A histidine on one of the target's helices lies at the middle of this site, flanked by phenylalanines and an isoleucine, with a strand running alongside. The target is a 3'-5' exoribonuclease from Alphaproteobacteria, and the design is a 69-residue minibinder. All structures and binding outcomes here are computational estimates, and none has been measured.

Target sequence: MKIWFDTEFLEDGKTIKLISIGMVREDGERLYMEAPEAEYLAGSDPWLKANVLPNLRGGPHIFSRDQMAAHIQIFAGPKPEFWAYYASYDWVALCQLYGRMIDLPDGFPMFVRDLQQAIMLSGRGKPPEQTHGTHDALEDALWTRDAWTWLHDSTFGGAGILTSLTGPGFKPLSADPATTATEA

Starting binder: NDIDFSDSSPKTHISGLSELAKQPLKNKKQRRNILEHALFFVEYLKENGIEVDPELLKVIDQFKKKYFS

In silico complex, binder last:
């Protein structure tokens, strides 16, 4: 099961403290959770207070860390493939719900797939601009899926390229400026 | 708002618990946490006025019988 995720966290140069996590599965199912300390952590740093705290949902989205770990395990299934954008700290925050990386559920990967690395290696330049609320972990996860989809639609090995070649004549695959803007 | 289940689907819990009951879960803390979360989720649905699908209760019982009998 392919899963795109994002986190909000407090970092202090020594630790990463999870505030919120958002996930979307390749079948469209979604998950959003906040840590019990989310409001406190987001309020303790000027940038987080301005940019993250206003987007916290509170109330029924607050779970203990053990509940977050169990819920992700139920959601992800037996062999998840995790993707995040600039994924290093997001991966640490997720793994710490289980303890050390060796304490991850059976069938979880011992590594994350970093979308920024995949984009860099592709030579495609910048992904589509995010047009929905930034610094919300679920909205950022949905954008990560959309940017992943954009990256994979353009490969010569992809079905999109073959589909364009089956059309009449030498029609360009993407000439519509509105289509390009929608991808952002 | 607070009742948007697009973020925590009952169908996802049914399918996920059913699949985990088929897998060899070796970690006893994970077994306990999954059962505790599943029971919490049933109460979460009730507190939000959502009818609990009998299939959810069935898959929870199957998981409990496998790991806590």

The binder's N-terminal loop follows the target strand around Tyr32, while its first two helices rest against the target helix bearing His71 and Ile74. Each variant is built on the working design, the best so far, and replacements are always in the binder.

His13→Phe is a large predicted gain for binding. In helix 1, the histidine leans only on target His71, whereas phenylalanine also reaches Ile74. A nonpolar ring probably suits this partly hydrophobic surface better. Phe13 joins the working design.

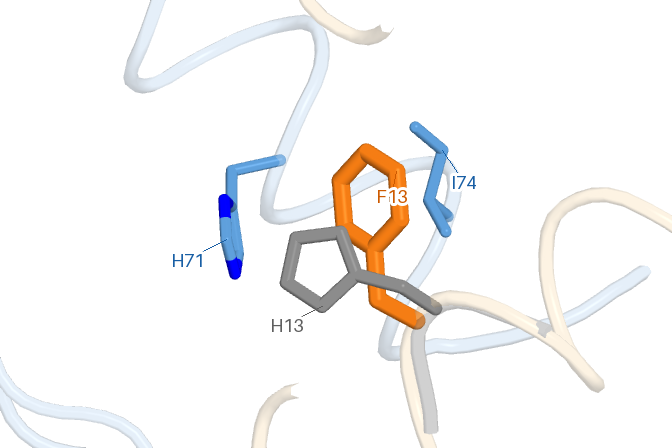
His13→Phe beside target His71 and Ile74, with the old side chain gray, the new one orange and target residues blue. The close-ups each come from a single predicted structure, whose polar contacts are dashed; the text follows the consensus of the predictions, so the two can differ.

The binder carrying Asn33→Val is predicted to underperform the working design by a wide margin. This helix 2 asparagine rests against target Asp66 and hydrogen-bonds to its backbone, while valine contacts Ala70 instead. Losing the amide may matter, as may placing a β-branched residue in a helix.

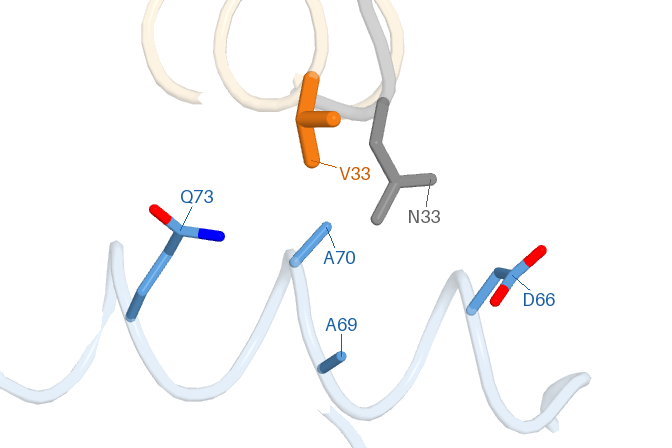
Asn33→Val with target Asp66, Ala69, Ala70 and Gln73.

Between the working design and the Leu20→Thr/Lys26→Thr/Phe40→Leu variant, the better predicted binder is the working design, by far. In helix 1, Thr20 only grazes target Gln73 and Ile74, which leucine covers, and in helix 2, Leu40 keeps target Gln67 but loses Phe63. New hydrogen bonds from loop residue Thr26 to target Asp106 apparently cannot repay the lost packing, though no replacement is isolated.

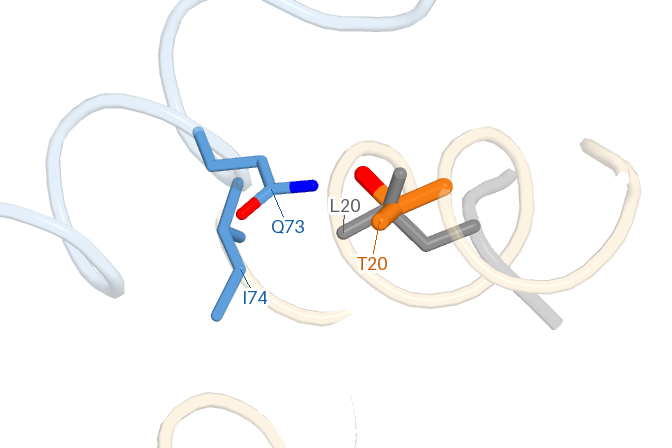
Leu20→Thr with target Gln73 and Ile74.

His37→Ile is a predicted loss for binding. From helix 2, both side chains touch target Phe63, Gln67, Ala70 and His71, but only histidine hydrogen-bonds to His71. Binder Phe40 also loses target Phe63. Hydrophobic bulk alone seems an incomplete substitute for the polar ring.

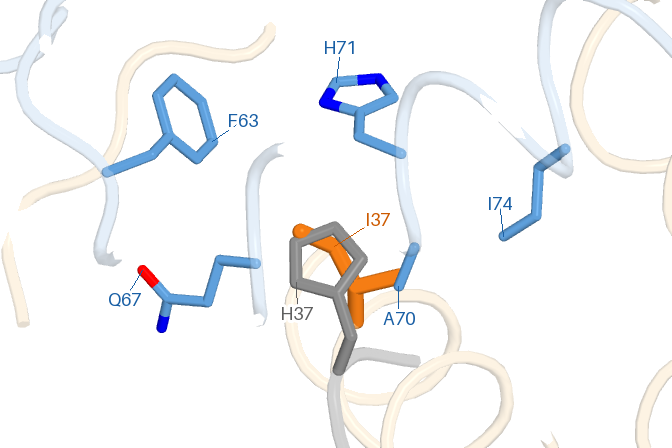
His37→Ile among target Phe63, Gln67, Ala70 and His71.

With Gln62→Glu, the binder roughly matches the working design in predicted binding. Neither residue at this helix 3 position has a lasting contact with the target, which probably explains why the added charge matters little. Gln62 stays.

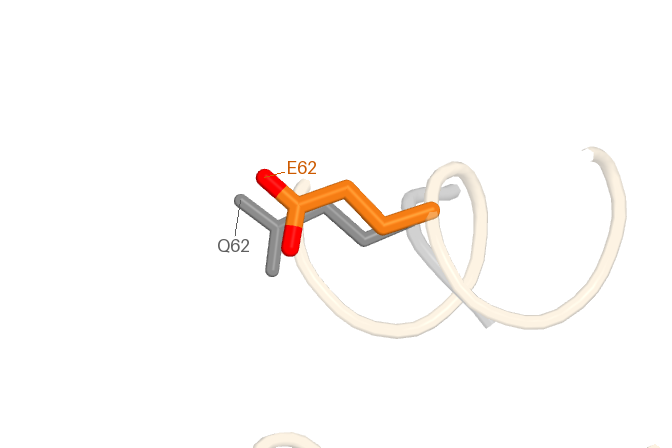
Gln62→Glu, with no target residue near enough to draw.

Of the working design and the Gln23→Arg variant, neither is clearly the better predicted binder. Both loop side chains lie against target Pro78, and the positive charge finds no new partner. The working design is unchanged.

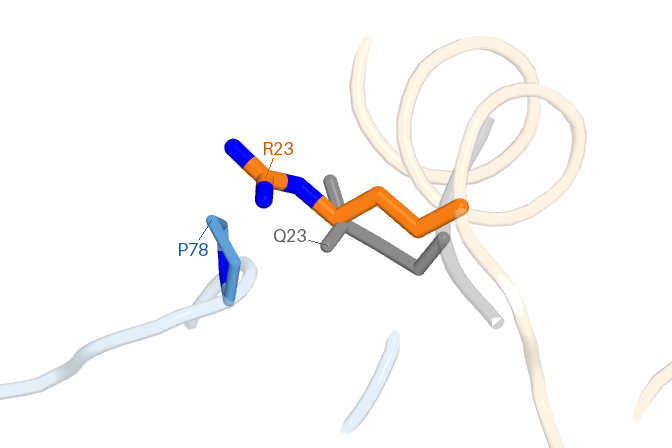
Gln23→Arg next to target Pro78.

Gln30→Arg/Asn33→His/Phe41→Leu, all in helix 2, is a large predicted loss. Gln30 hydrogen-bonds to the backbone of target Asp103 and touches Pro105, and arginine trades these for contact with target Tyr98. His33 stays against target Asp66 without the backbone hydrogen bond, and Leu41 hardly reaches target His71, which Phe41 contacts. Any of these changes could contribute.

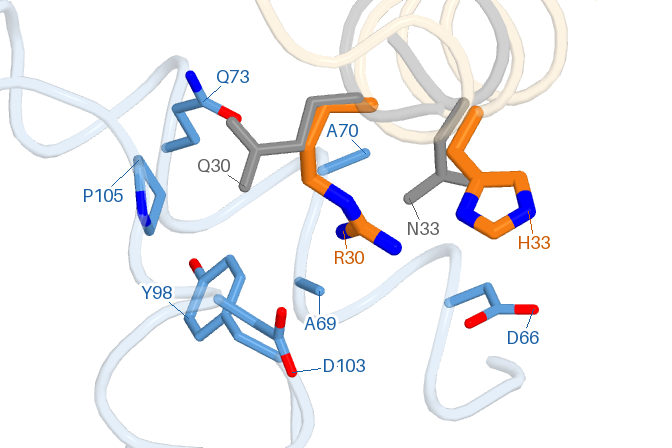
Gln30→Arg/Asn33→His with target Asp66, Tyr98, Asp103 and Pro105.

The binder carrying Ser6→Gly/Ser8→Thr/Gln23→Arg is predicted to outperform the working design. Ser6 has no stable contact, but Gly6 forms a backbone-to-backbone hydrogen bond with target Tyr32. Where Ser8 only brushes target Glu29, Thr8 hydrogen-bonds to target His71 and the Arg30 backbone and sits against Phe75. Arg23 still touches target Pro78 and is neutral alone, so the gain probably comes from the N-terminal loop, where glycine offers backbone freedom and threonine both a hydroxyl and a methyl. All three replacements are carried forward.

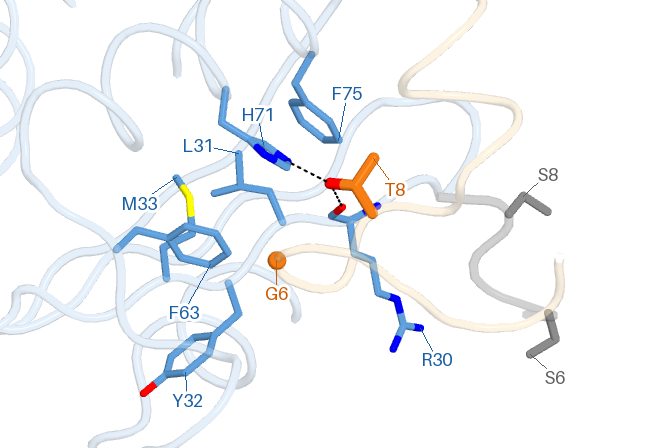
Ser6→Gly/Ser8→Thr near target Arg30, Tyr32, His71 and Phe75, with the old binder laid onto the new pose.

Phe40→Tyr is binding-neutral in the prediction. Either ring rests on target Phe63, and the added hydroxyl picks up no hydrogen bond to the target. Phe40 stays.

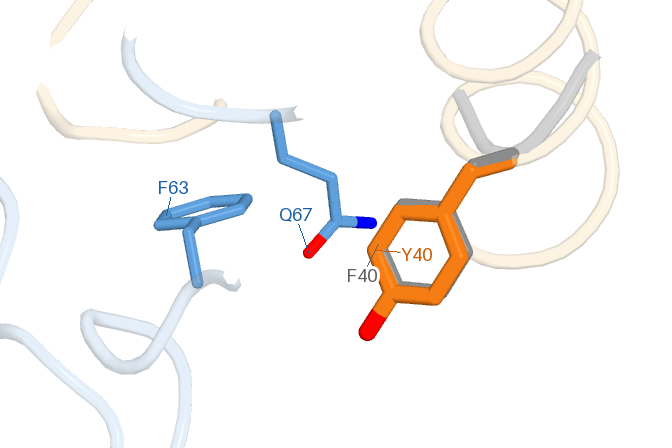
Phe40→Tyr with target Phe63 and Gln67.

Between the working design and the Lys29→Met variant, the predictions favor neither. Methionine gives up the salt bridge from helix 2 to target Asp66 and makes no steady contact in its place. The bridge therefore seems to contribute little, as is common for ion pairs exposed to water. Lys29 stays.

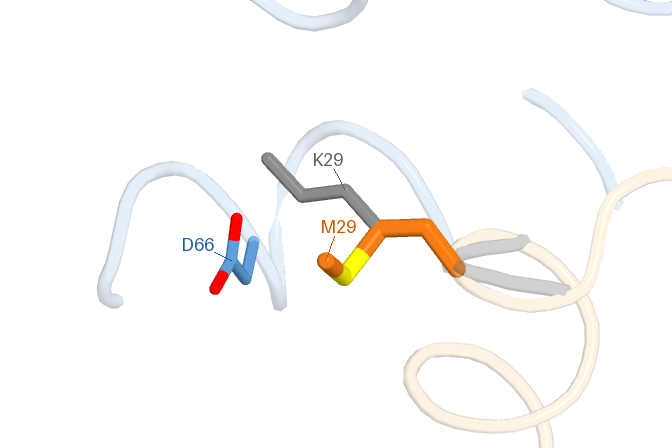
Lys29→Met beside target Asp66.

His37→Ala is a large predicted loss. Alanine still touches target His71 and its backbone hydrogen-bonds to Gln67, but the packing against target Phe63, Gln67 and Ala70 goes, along with the hydrogen bond to His71. Binder Thr8 also loses its bond to target His71, and binder Phe40 its contact with Phe63, suggesting that His37 helps seat neighboring parts of the interface.

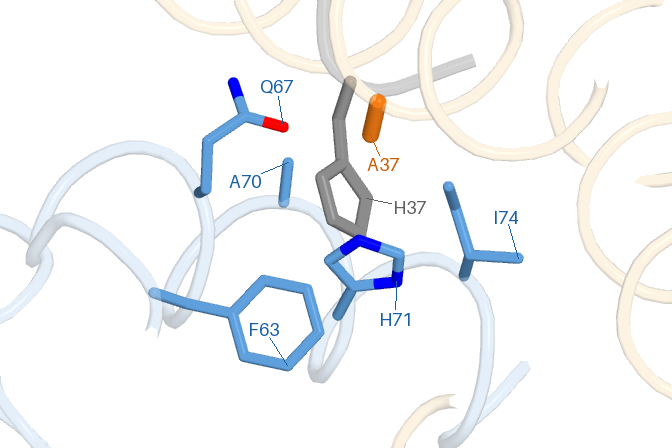
His37→Ala among target Phe63, Gln67, Ala70 and His71.

With Gly6→Ala/Thr8→Ser/Phe13→Tyr, the binder is expected to underperform the working design. Ala6 keeps the backbone bond to target Tyr32 and adds contact with Met33 and Phe63, and Tyr13 keeps the partners of phenylalanine. Ser8, however, loses threonine's hydrogen bonds and its contact with target Phe75. That makes position 8 a plausible cause, although the other replacements cannot be cleared.

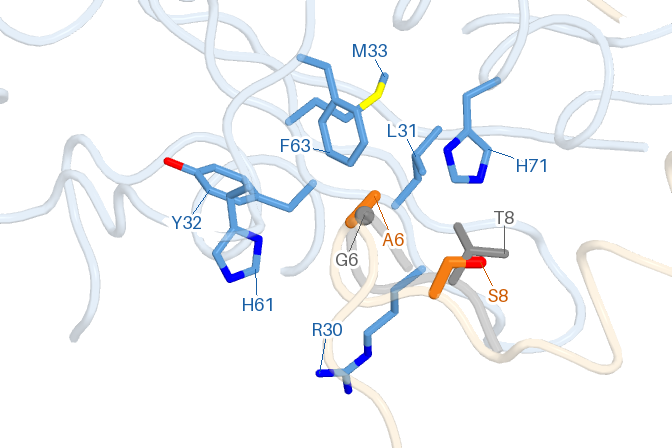
Gly6→Ala/Thr8→Ser with target Arg30, Tyr32, Met33, Phe63 and His71.

Of the working design and the Phe13→Trp/Leu17→Ile/Lys29→Thr variant, the working design is much the better predicted binder. Its Phe13 and Leu17 meet on target Ile74, and its Lys29 pairs with target Asp66. The variant cannot be placed reliably on the target, so no new contacts are available to explain the result.

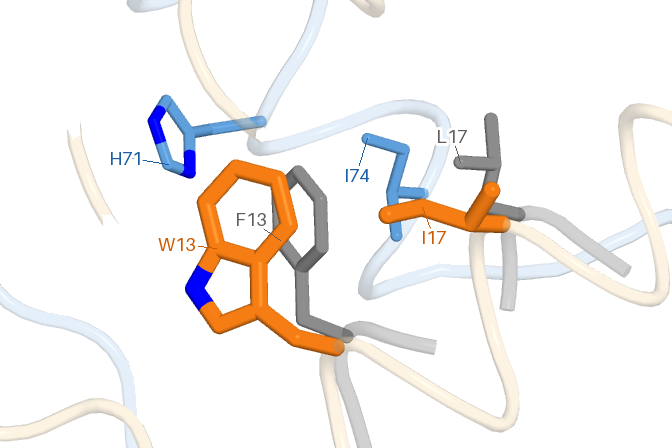
Phe13→Trp/Leu17→Ile with target His71 and Ile74.

Phe5→Met/Leu17→Phe/Phe40→Leu is computed to be binding-neutral. Loop residue Met5 keeps target Phe63 but not His71, Phe17 only skims target Ile74, and Leu40 touches target Gln67 as well as Phe63. Position 40 thus seems not to need a ring, at least in this combination. The variant is not adopted.

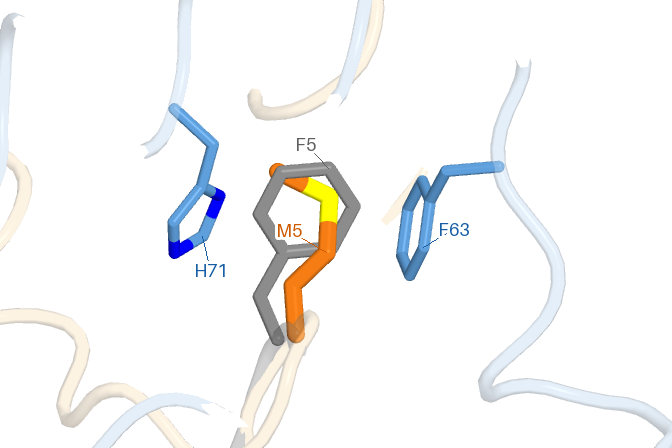
Phe5→Met with target Phe63 and His71.

The binder carrying Ser9→Thr/Lys29→Leu/His37→Asn falls far short of the working design in predicted binding. Thr9 preserves the loop's hydrogen bond to target Glu29, and Leu29 drops a salt bridge that already appears dispensable. Asn37 still hydrogen-bonds to target His71, but both it and binder Phe40 lose target Phe63. If position 37 is responsible, the hydrogen bond is not enough without the ring's shape and reach.

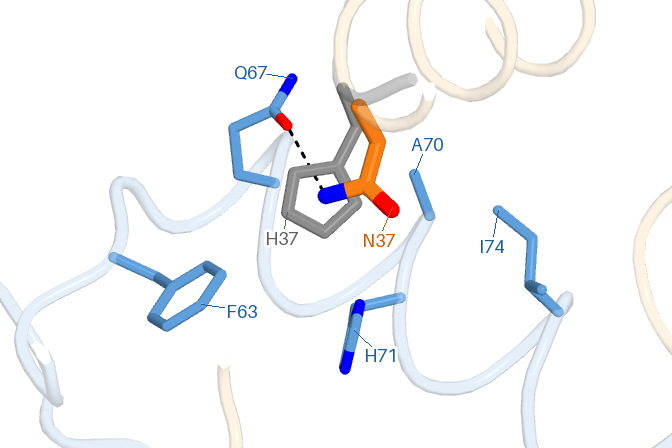
His37→Asn among target Phe63, Gln67, Ala70 and His71.

Between the working design and the Gly6→Trp variant, the better predicted binder is the working design. Tryptophan lies against target Phe63 and His71 but forfeits the backbone bond to Tyr32. Binder Phe5 loses target His71, and binder Asp7 loses its packing with target Tyr32 and its bond to His61. The bulky ring appears to gain its contacts at the expense of the loop's fit.

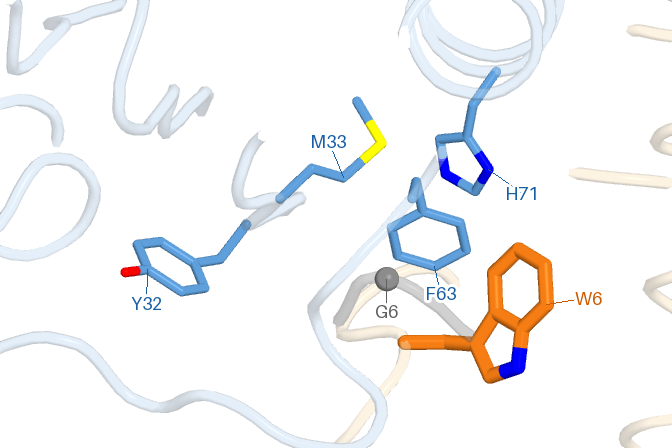
Gly6→Trp with target Tyr32, Met33, Phe63 and His71.

Ser9→Thr/Leu20→Met/Arg23→Lys is a predicted loss. Thr9 still bonds to target Glu29 and Met20 still covers target Gln73 and Ile74, while Lys23 leaves target Pro78. These modest differences do not clearly explain the outcome.

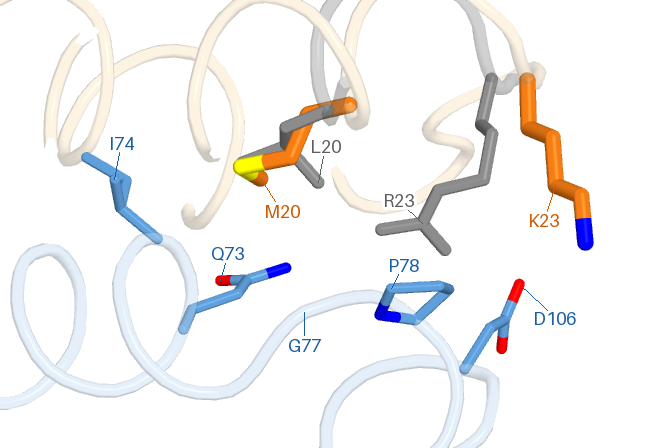
Leu20→Met/Arg23→Lys with target Gln73, Ile74 and Pro78.

With Thr8→Ile/Ile34→Val/His37→Ala, the binder is predicted to underperform the working design. Ile8 touches target Leu31, His71 and Phe75 but lacks threonine's hydrogen bonds. In helix 2, the shorter Val34 keeps target Ile74 while losing Ala70 and Gln73, and Ala37 has only a backbone bond to target Gln67. Ala37 probably contributes, given its cost alone, though the contacts do not show why this loss is smaller.

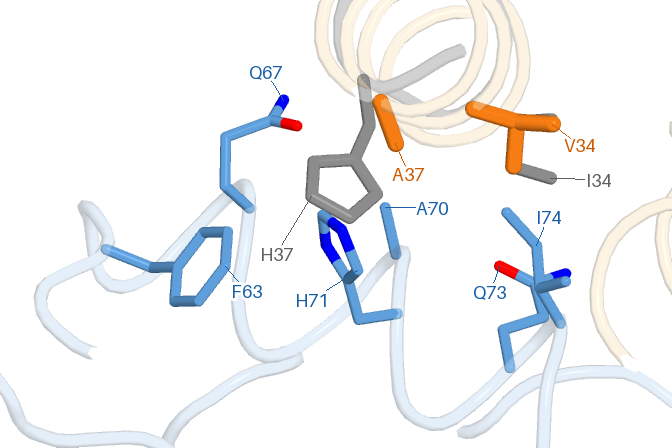
Ile34→Val/His37→Ala with target Phe63, Gln67, Ala70, His71 and Ile74.

The best design overall is the starting binder with Ser6→Gly/Ser8→Thr/His13→Phe/Gln23→Arg. It is predicted to bind far better than the start, and its interface is modelled with confidence.

Final binder: NDIDFGDTSPKTFISGLSELAKRPLKNKKQRRNILEHALFFVEYLKENGIEVDPELLKVIDQFKKKYFS

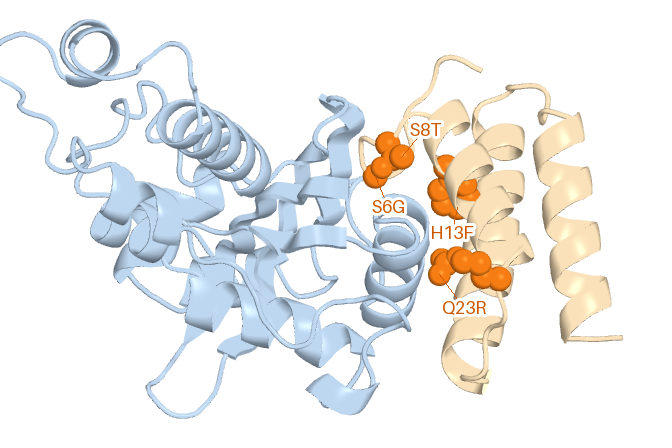
The whole final complex, with the target pale blue, the binder pale orange and side chains that differ from the start as orange spheres.

The predictions favor a binder that surrounds target His71 and covers the neighboring Ile74. The firmest preferences are for phenylalanine at binder position 13, spanning both, and histidine at 37, which combines a hydrogen bond to target His71 with packing out to Phe63. In the binder's N-terminal loop they favor Gly6 together with Thr8, linking to the target strand's backbone, while Asp7 pairs with target Arg57. They also favor keeping nonpolar Leu20 and Ile34 and the amides of Gln30 and Asn33 in the binder, though of these only position 33 is tested alone.

Binder positions 29, 40 and 62 show some latitude, and 23 accepts glutamine or arginine. The predictions argue against a bulky ring at 6, valine at 33, and a small or aliphatic residue at 37. Combinations that shorten the binder's packing side chains at 20 or 34, or remove the hydrogen bonds of Thr8, are also disfavored, even when they add contacts elsewhere.